Side-chain changes in a nanobody directed at a HigA antitoxin

The target is a HigA family addiction module antitoxin from an unclassified Brevundimonas.

Target sequence: MKQHRADPIPWDGDYSRFSRPLAHPGEHLRLDYLPEFKLDAQALSRALGLSDDSLVQMLLNEQLSVSLDLASKLGVVFGTSTEYWLNLQASHDQSVVALKHRP

Starting nanobody binder, numbered sequentially along its chain: QVQLQESGGGLVQAGGSLRLSCAASGSDIYVHVMGWYRQAPGKEREFVAGINRAGNTNYADSVKGRFTISRDNDTVYLQMNSLKPEDTAVYYCAALVYSRTSSAPPYTYWGQGTQVTVSS

Predicted starting complex, target first:
């Protein structure tokens, strides 16, 4: 017997209980992906095909949104789909809006 | 397919403690936020506590100071202290889960629920 209820709607309702937005993709990189893959910002920048680490530093500081192009490159480096990174960004963005417009 | 397996419920006297556990599993998934909800008879399901991968937590006002949520990878725990009869409910584990490798959007998954009964 299946022990869970799958609800195919995107995360947006239950988040209103939290006092902060869902994590920005930069937080996921800092806490999970960089440590797991033993990368620093410079090494990730090289893996992404970038000439320096300024874009990755902005992403890690949550000052940059993940674009389609960046999501695709992250997918290649980390073995995920492009949509995975876009979905993380969209979830963060939706949570920011939800917290601002909560009645 | 994502599965959430809960344990730790039961009957306890007021003032007592219980510890709930819930483990999320599945192929090619990333488990983002995990948390606990509860539903008492005749009431709507309500949020109890949540925790992200960084360890940031949030609690319903009714449980602050008495309940502690914690997390080890994709397993979440709820330590419930100073239990009151009004804490009696079915407790549900919930998780926001992403597919790492497909185009699927994220979903909230729920456990089967575990009964907590607090007698006076």
């Amino acid at each position: 017997m299946k022990q869970h209820r799958a609800d195919p709607i995107p995360w947006d309702g239950d988040y209103s209980r939290f006092s902060r937005p869902l994590a920005h993709p930069g937080e996921h990189l800092r806490l999970d992906y960089l440590p797991e893959f033993k990368l620093d910002a410079q090494a990730l920048s090289r893996a992404l095909g970038l000439s320096d680490d300024s874009l990755v530093q902005m992403l890690l500081n949550e000052q940059l949104s993940v674009s389609l192009d960046l999501a695709s490159k992250l997918g290649v480096v980390f073995g995920t789909s492009t949509e995975y990174w876009l979905n993380l960004q969209a979830s963060h963005d939706q949570s920011v809006v939800a917290l601002k417009h909560r009645p | 397919q994502v599965q959430l397996q809960e344990s730790g419920g039961g009957l306890v006297q007021a003032g007592g403690s219980l510890r709930l556990s819930c483990a999320a599993s599945g192929s090619d998934i990333y488990v983002h936020v995990m948390g606990w909800y509860r539903q008492a008879p005749g009431k709507e399901r309500e949020f109890v506590a949540g925790i992200n991968r960084a360890g940031n937590t949030n609690y319903a006002d009714s449980v602050k100071g008495r309940f502690t949520i914690s997390r080890d990878n994709d397993t979440v725990y709820l330590q419930m202290n100073s239990l009151k009869p009004e804490d009696t409910a079915v407790y549900y584990c919930a998780a926001l889960v992403y597919s790492r490798t497909s185009s699927a959007p994220p979903y909230t998954y729920w456990g089967q629920g575990t009964q907590v009964t607090v007698s006076s």

All structures and outcomes described here come from computation, and none reflects a measured affinity.

For the starting binder, Tyr98→Met + Tyr109→Trp is predicted to hinder binding. In CDR3, Tyr98 lies against target Tyr84, Asn87 and Leu88 and hydrogen-bonds to Ser91. Methionine, lacking ring and hydroxyl, keeps only Asn87 and Leu88. Trp109 adds target Arg5 to the existing His4 contact, but the binder's Tyr30 lets go of target Asp32. The starting sequence remains the running best.

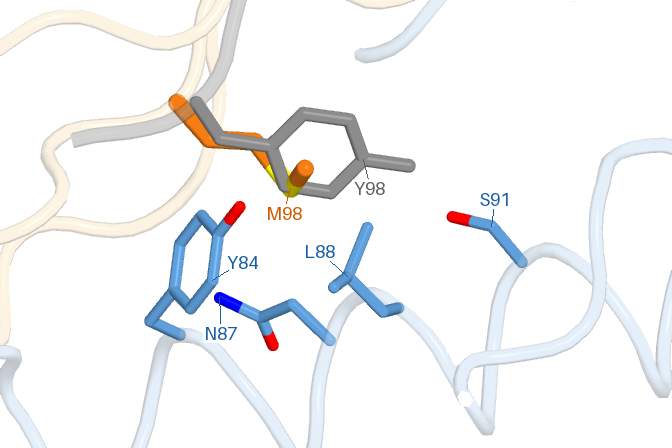
Tyr98→Met beside target Tyr84, Asn87, Leu88 and Ser91, with the old side chain gray, the new one orange and target residues blue. Only one of the repeated predictions is pictured each time, with dashes for its possible hydrogen bonds; some don't hold up in repeat predictions, and the text doesn't count them.

Following Gly50→Ala + Tyr98→Val, the binder is expected to bind more weakly. The added methyl in CDR2 meets target Phe18, while the short valine reaches only target Tyr84. Losing the tyrosine's reach and hydrogen bond plausibly outweighs that small gain.

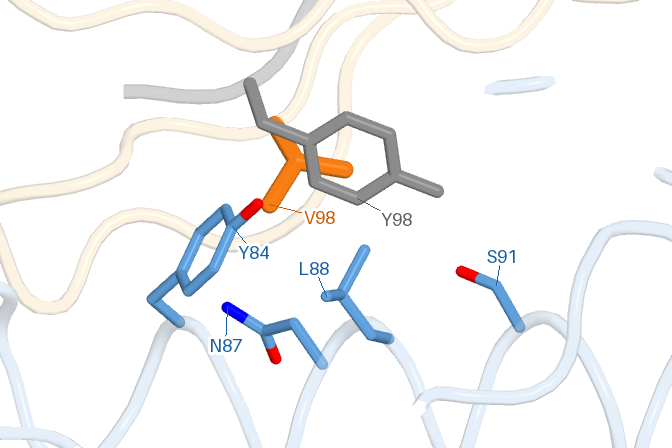
Tyr98→Val with target Tyr84, Asn87, Leu88 and Ser91.

Val33→Ile + Arg100→Leu + Ser103→Tyr + Tyr109→Glu leaves the predicted hold on the target far looser. The original residues touch target Phe18, Tyr84, Glu83 and His4, respectively. The mutant cannot be placed reliably, so no single change can be blamed.

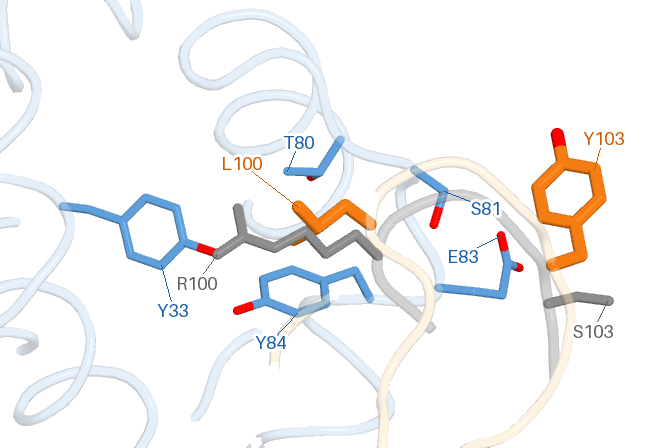
Arg100→Leu and Ser103→Tyr with target Tyr33, Ser81, Glu83 and Tyr84.

After Thr101→Ser + Ser103→Gly + Ala104→Leu + Tyr107→Glu, all in CDR3, the binder shows a computed loss in affinity. Leu104 preserves the backbone hydrogen bond to target Asn87, but Gly103 only grazes target Glu83. Glu107 gives up the tyrosine's contacts with target Asp7 and Pro8, perhaps because a carboxylate suits neither an acid nor a nonpolar ring.

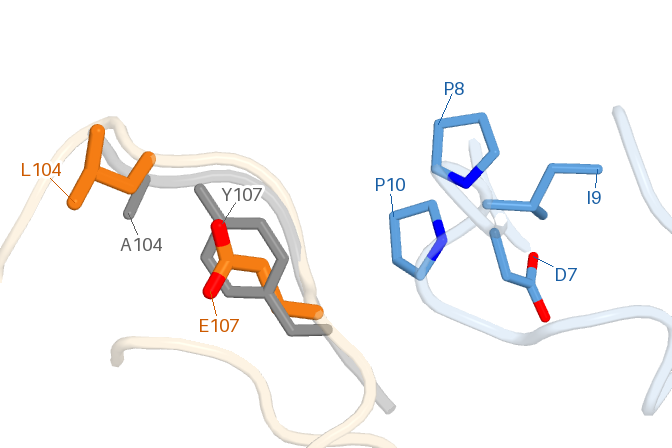
Tyr107→Glu and Ala104→Leu with target Asp7, Pro8, Ile9 and Pro10.

Tyr30→Ser + Arg100→Lys + Pro105→Leu + Tyr109→Phe makes the modelled binder bind worse. In CDR1, Ser30 retains a hydrogen bond to target Asp32 but loses the tyrosine's contacts with His28 and Tyr84. The binder shifts, Lys100 lacks the arginine's backbone bond to target Ser81, and the binder's Pro106 leaves target Asn87. The cost may therefore lie partly in a displaced CDR3.

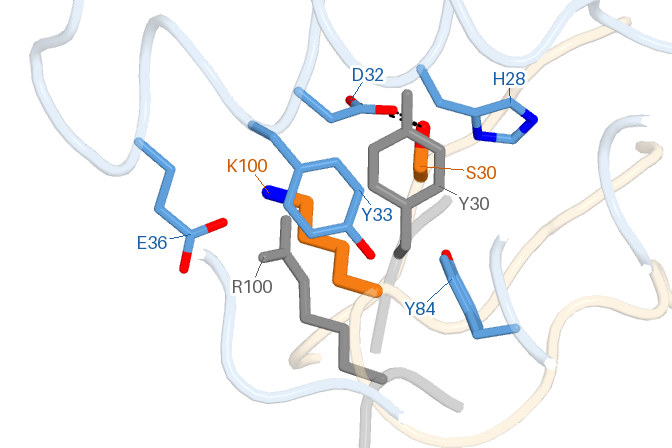
Tyr30→Ser and Arg100→Lys with target His28, Asp32, Tyr33, Glu36 and Tyr84.

The Pro106→Val + Thr108→Lys mutant is judged far worse in predicted binding, and no dependable complex emerges. Pro106 rests on target Asn87 and Thr108 skims the target's N-terminal segment. Removing a proline could loosen CDR3, although the lysine's effect cannot be separated from it.

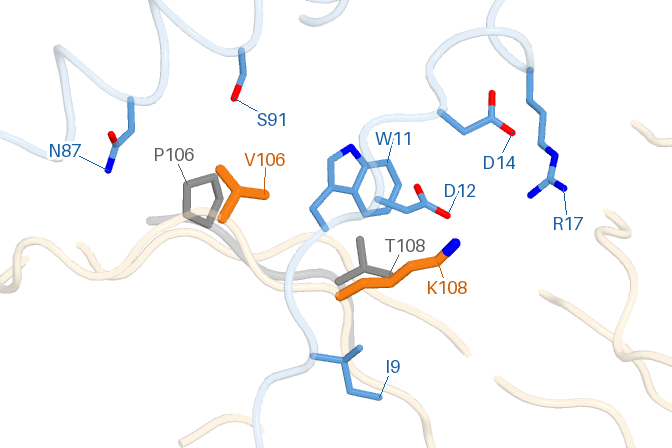
Thr108→Lys and Pro106→Val with target Trp11, Asp12, Asp14, Asn87 and Ser91.

The combination His32→Gln + Arg53→Lys + Asn58→Ser + Tyr98→Trp is predicted to impair binding. Lys53 in CDR2 keeps the positive charge but not the salt bridge to target Asp32, and Gln32 mostly withdraws from the histidine's site at target Leu22 and His28. Trp98 covers the same target residues as tyrosine, without the hydrogen bond to Ser91. Similar charge or aromaticity appears insufficient to preserve these polar contacts.

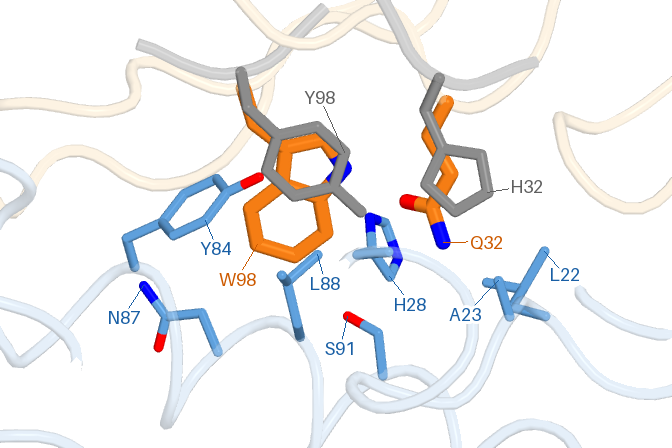
Tyr98→Trp and His32→Gln with target Leu22, His28, Tyr84, Leu88 and Ser91.

With Tyr30→Ser + Asn58→Ala + Ser102→Thr + Ser103→Gly, the binder is expected to bind more strongly, and this mutant becomes the running best. Ala58 trades a hydrogen bond to the backbone of target Arg17 for contact with Phe18, a suitable partner for a methyl group. Thr102 keeps the backbone bond to target Ser81, and Ser30 touches target Tyr84. The binder's His32 and Leu96 gain target Ala23 and Leu22, respectively. Ser30 and Gly103 have both appeared in weaker mutants, so the credit belongs to the combination.

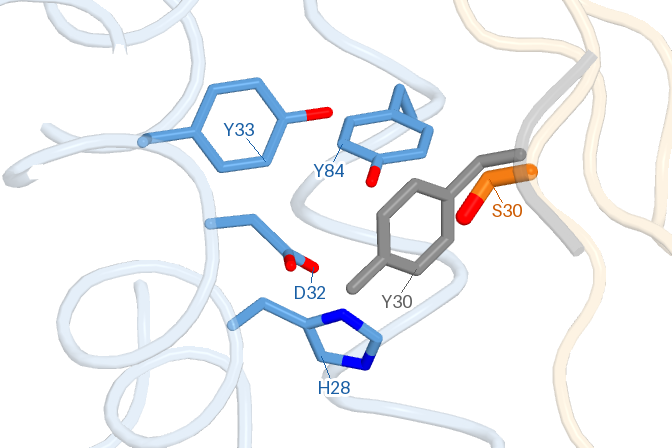
Tyr30→Ser with target His28, Asp32, Tyr33 and Tyr84.

Ile51→Leu + Thr57→Ala loosens the modelled hold relative to the new running best. Both original CDR2 residues merely brush target Phe18, so direct contacts explain little. The recently gained contacts with target Ala23 and Leu22 disappear, suggesting an indirect effect on loop placement.

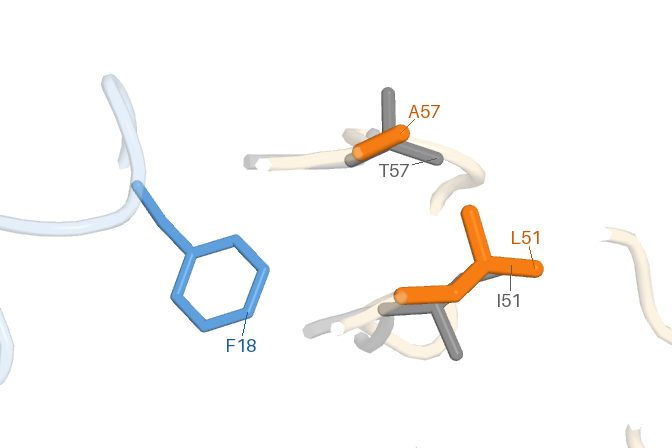
Ile51→Leu and Thr57→Ala with target Phe18.

After Ser30→Val + Val33→Pro + Arg53→Ser + Leu96→Val, a large loss in affinity is predicted, and the binder's position becomes uncertain. Serine cannot replace the salt bridge to target Asp32, proline may distort CDR1 beside target Phe18, and Val96 shortens the side chain that meets target Leu22. Any of these could contribute.

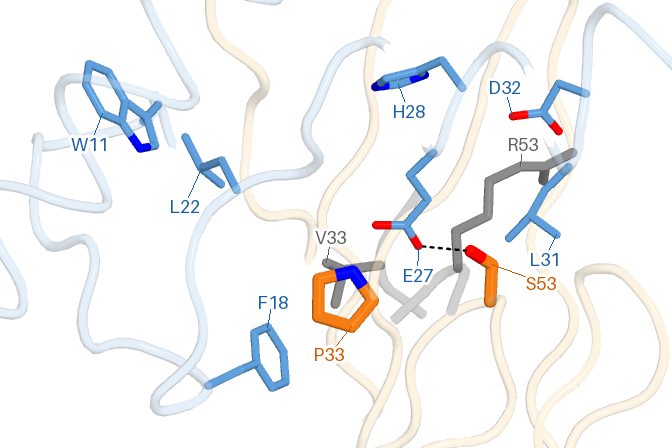
Val33→Pro and Arg53→Ser with target Trp11, Phe18, Leu31 and Asp32.

His32→Tyr + Tyr98→Glu + Ser99→Gly + Gly103→Thr makes computed binding far worse, with no trustworthy structure. The running best uses His32 to hydrogen-bond to the backbone of target Ala23, and Tyr98 to cover target Tyr84 and Leu88. A charge on that largely nonpolar patch is one plausible liability among several.

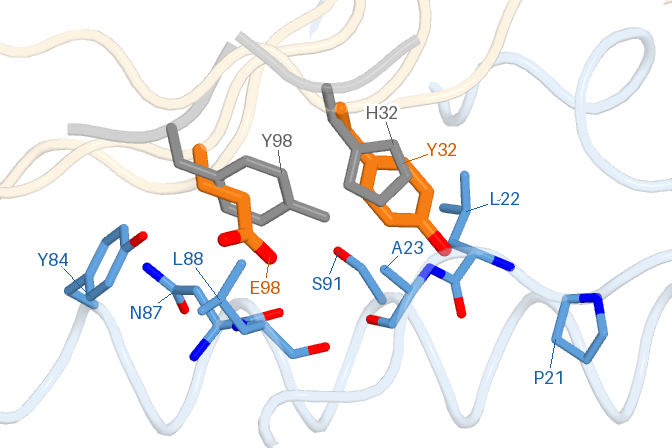
Tyr98→Glu and His32→Tyr, laid onto the earlier design's pose, with target Leu22, Ala23, Tyr84, Leu88 and Ser91.

The Arg53→Tyr + Tyr98→Ile + Thr102→Ile + Tyr109→Asp mutant is judged a worse binder in the prediction. Tyr53 spreads over target Ala23, His28, Leu31 and Asp32 but forms no salt bridge. Ile98, like valine earlier, reaches only target Tyr84. Ile102 loses the backbone bond to target Ser81, and Asp109 finds no lasting partner.

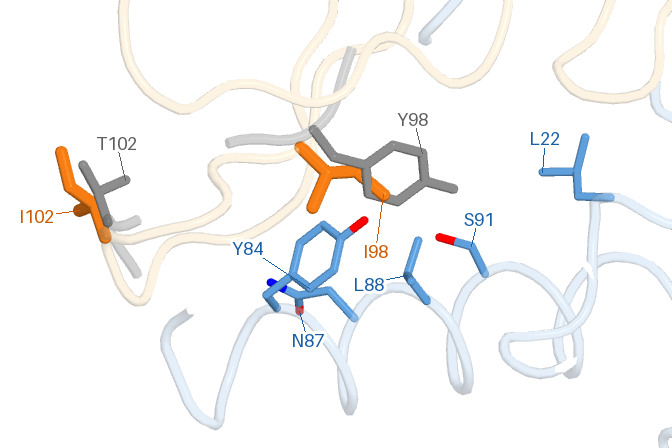
Tyr98→Ile and Thr102→Ile with target Leu22, Tyr84, Asn87, Leu88 and Ser91.

For this binder, Gly35→Phe + Gly50→Val + Asn56→Met + Tyr107→Lys is predicted to hinder binding severely, leaving the docking unresolved. The changes remove the amide that hydrogen-bonds to target Arg20 and the ring that meets target Pro8. Filling two glycine positions may also crowd the nanobody's own fold.

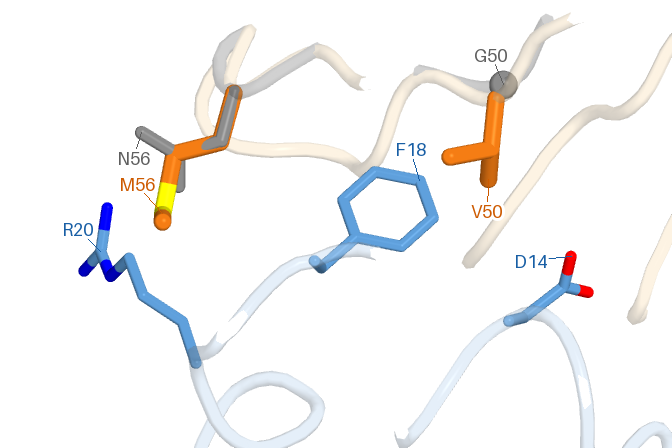
Asn56→Met and Gly50→Val, laid onto the earlier design's pose, with target Asp14, Phe18 and Arg20.

Following Arg53→Phe + Pro105→Val, the modelled binder binds more weakly. Phe53 lies against target Glu27, His28 and Leu31, and Val105 reaches target Pro8, but the Asp32 salt bridge goes, along with contacts at target Leu22 and Ala23. As with tyrosine, a ring at binder position 53 seems a poor exchange for the ion pair.

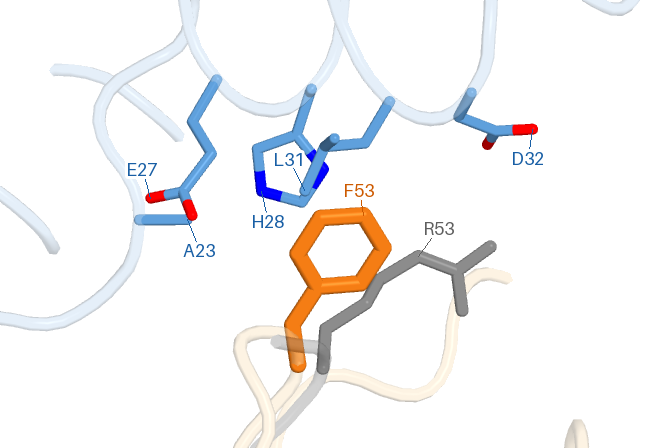
Arg53→Phe with target Ala23, Glu27, His28, Leu31 and Asp32.

Met34→Ser + Gly50→Tyr + Ala54→Arg + Gly103→Arg leaves the expected hold far looser, and no reliable arrangement is found. None of the original residues touches the target more than lightly. Large side chains near target Phe18, Glu27 and Asn87 may not fit, and losing Met34 may weaken the binder's core.

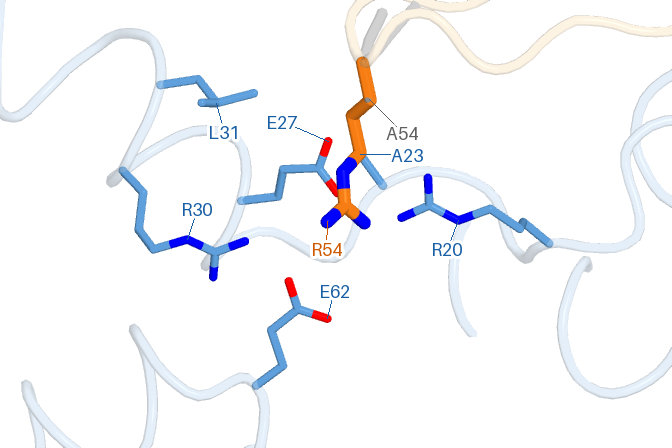
Ala54→Arg, laid onto the earlier design's pose, with target Arg20, Glu27, Arg30 and Glu62.

After Val33→Thr + Ala104→Thr, the binder shows a predicted gain in affinity, and both changes are carried forward. Thr33 in CDR1, similar in shape to valine but more polar, keeps target Phe18 and exchanges Asp14 for Trp11. Thr104 loses the backbone bond to target Asn87, which Thr102 now makes. The binder settles differently: Ser30 hydrogen-bonds to target Asp32, Arg53 adds target Leu31, and Tyr98 bonds to the backbone of target Ala23. The gain probably reflects this rearrangement, which cannot be assigned to either threonine alone.

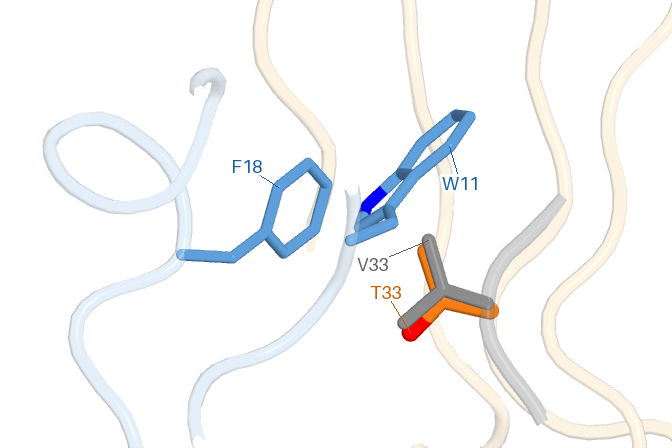
Val33→Thr with target Trp11 and Phe18, the old binder laid onto the new pose.

Asn52→Gly + Thr102→Ile makes the binder bind far worse in the model. Gly52 abandons slight contacts with target Phe18 and Arg20, and Ile102 loses the backbone bond to target Asn87. The binder's Ser30 and Tyr98 return to target Tyr84, giving up their new hydrogen bonds. Since the bond at position 102 uses the main chain, isoleucine would presumably act through loop placement.

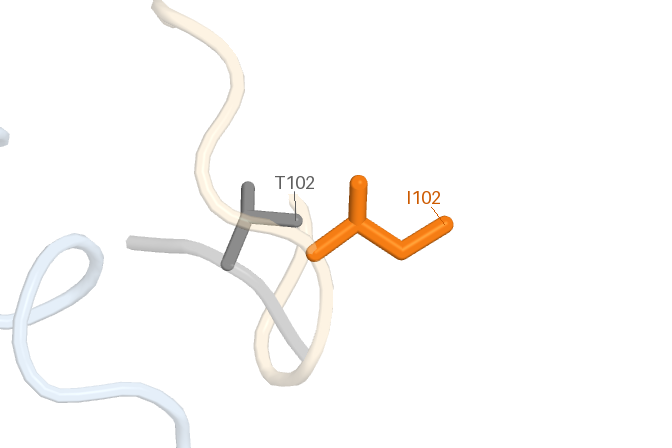
Thr102→Ile, with the old binder laid onto the new pose and no target residue close enough to draw.

The Arg53→Asn + Tyr107→Glu mutant is likewise judged far worse in computed binding. Asn53 hydrogen-bonds to target His28 but forfeits Leu31 and the Asp32 salt bridge, and the binder shifts again. Position 107 has no stable target contact before or after, which points toward the arginine, although an effect of the added negative charge is not excluded.

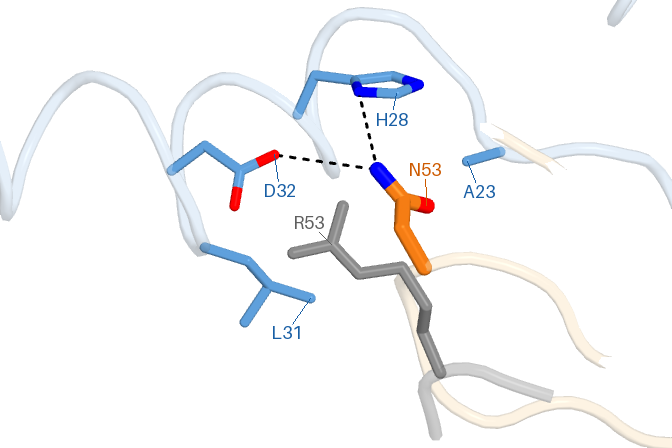
Arg53→Asn with target Ala23, His28, Leu31 and Asp32.

His32→Phe + Asn52→Asp + Thr102→Ser + Gly103→Ser is predicted to hinder binding. Phe32 gains packing against target Leu22, Ala23 and His28, and Asp52 forms a salt bridge with target Arg20. However, the CDR3 backbone bonds to target Asn87 and Leu88 give way to earlier contacts with Ser81 and Glu83, and the binder's Tyr98 releases target Ala23. The local gains apparently do not repay the change in pose.

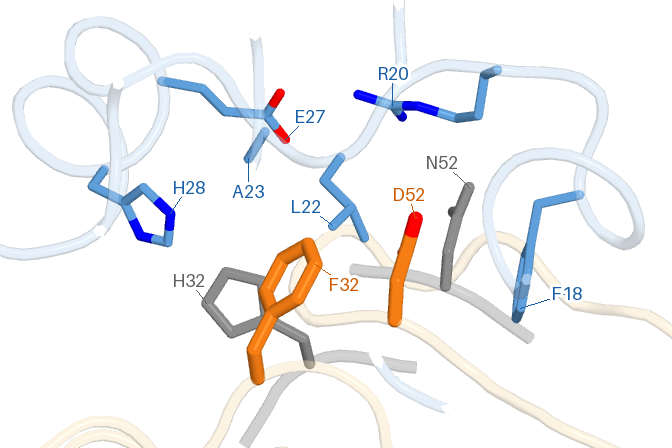
His32→Phe and Asn52→Asp with target Arg20, Leu22, Ala23 and His28.

The overall best design carries Tyr30→Ser + Val33→Thr + Asn58→Ala + Ser102→Thr + Ser103→Gly + Ala104→Thr. It is predicted to bind far better than the starting nanobody, and its interface is modelled with confidence.

Final sequence: QVQLQESGGGLVQAGGSLRLSCAASGSDISVHTMGWYRQAPGKEREFVAGINRAGNTAYADSVKGRFTISRDNDTVYLQMNSLKPEDTAVYYCAALVYSRTTGTPPYTYWGQGTQVTVSS

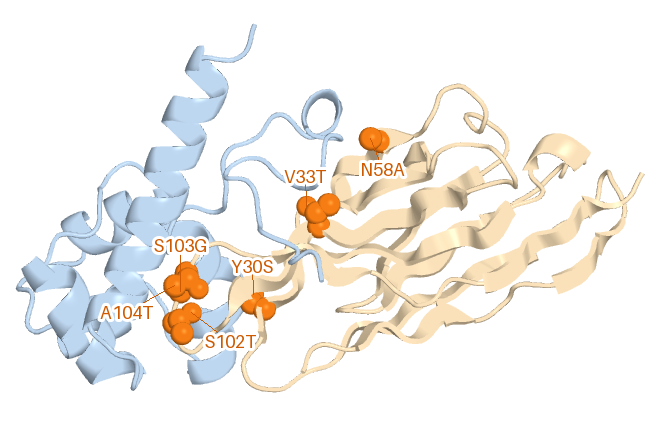
The whole final complex, with the target pale blue, the binder pale orange and side chains that differ from the start as orange spheres.

The predictions favor a binder that satisfies the target's acidic residues while covering its nonpolar surface. Target Asp32 takes a salt bridge from Arg53 and a hydrogen bond from Ser30, and target Glu36 pairs with Arg100. Tyr98 supplies a ring against target Ala23, His28 and Leu88, together with a hydrogen bond to the Ala23 backbone. Target Trp11 is covered by the binder's Thr33, Tyr37, Ala94 and Thr108, target Phe18 by the compact Thr33 and Ala58, and target Leu22 by Pro106. Thr102 and Gly103 bring the CDR3 backbone within bonding distance of target Asn87 and Leu88.

The predictions disfavor replacing Arg53 or Tyr98, even with similar residues, as well as enlarging Gly50 or Gly103, placing isoleucine at 102, or introducing charge at 107 or 109. These preferences are inferred from combined changes, and they suggest that an added contact is of little value when it disturbs the placement of the whole binder.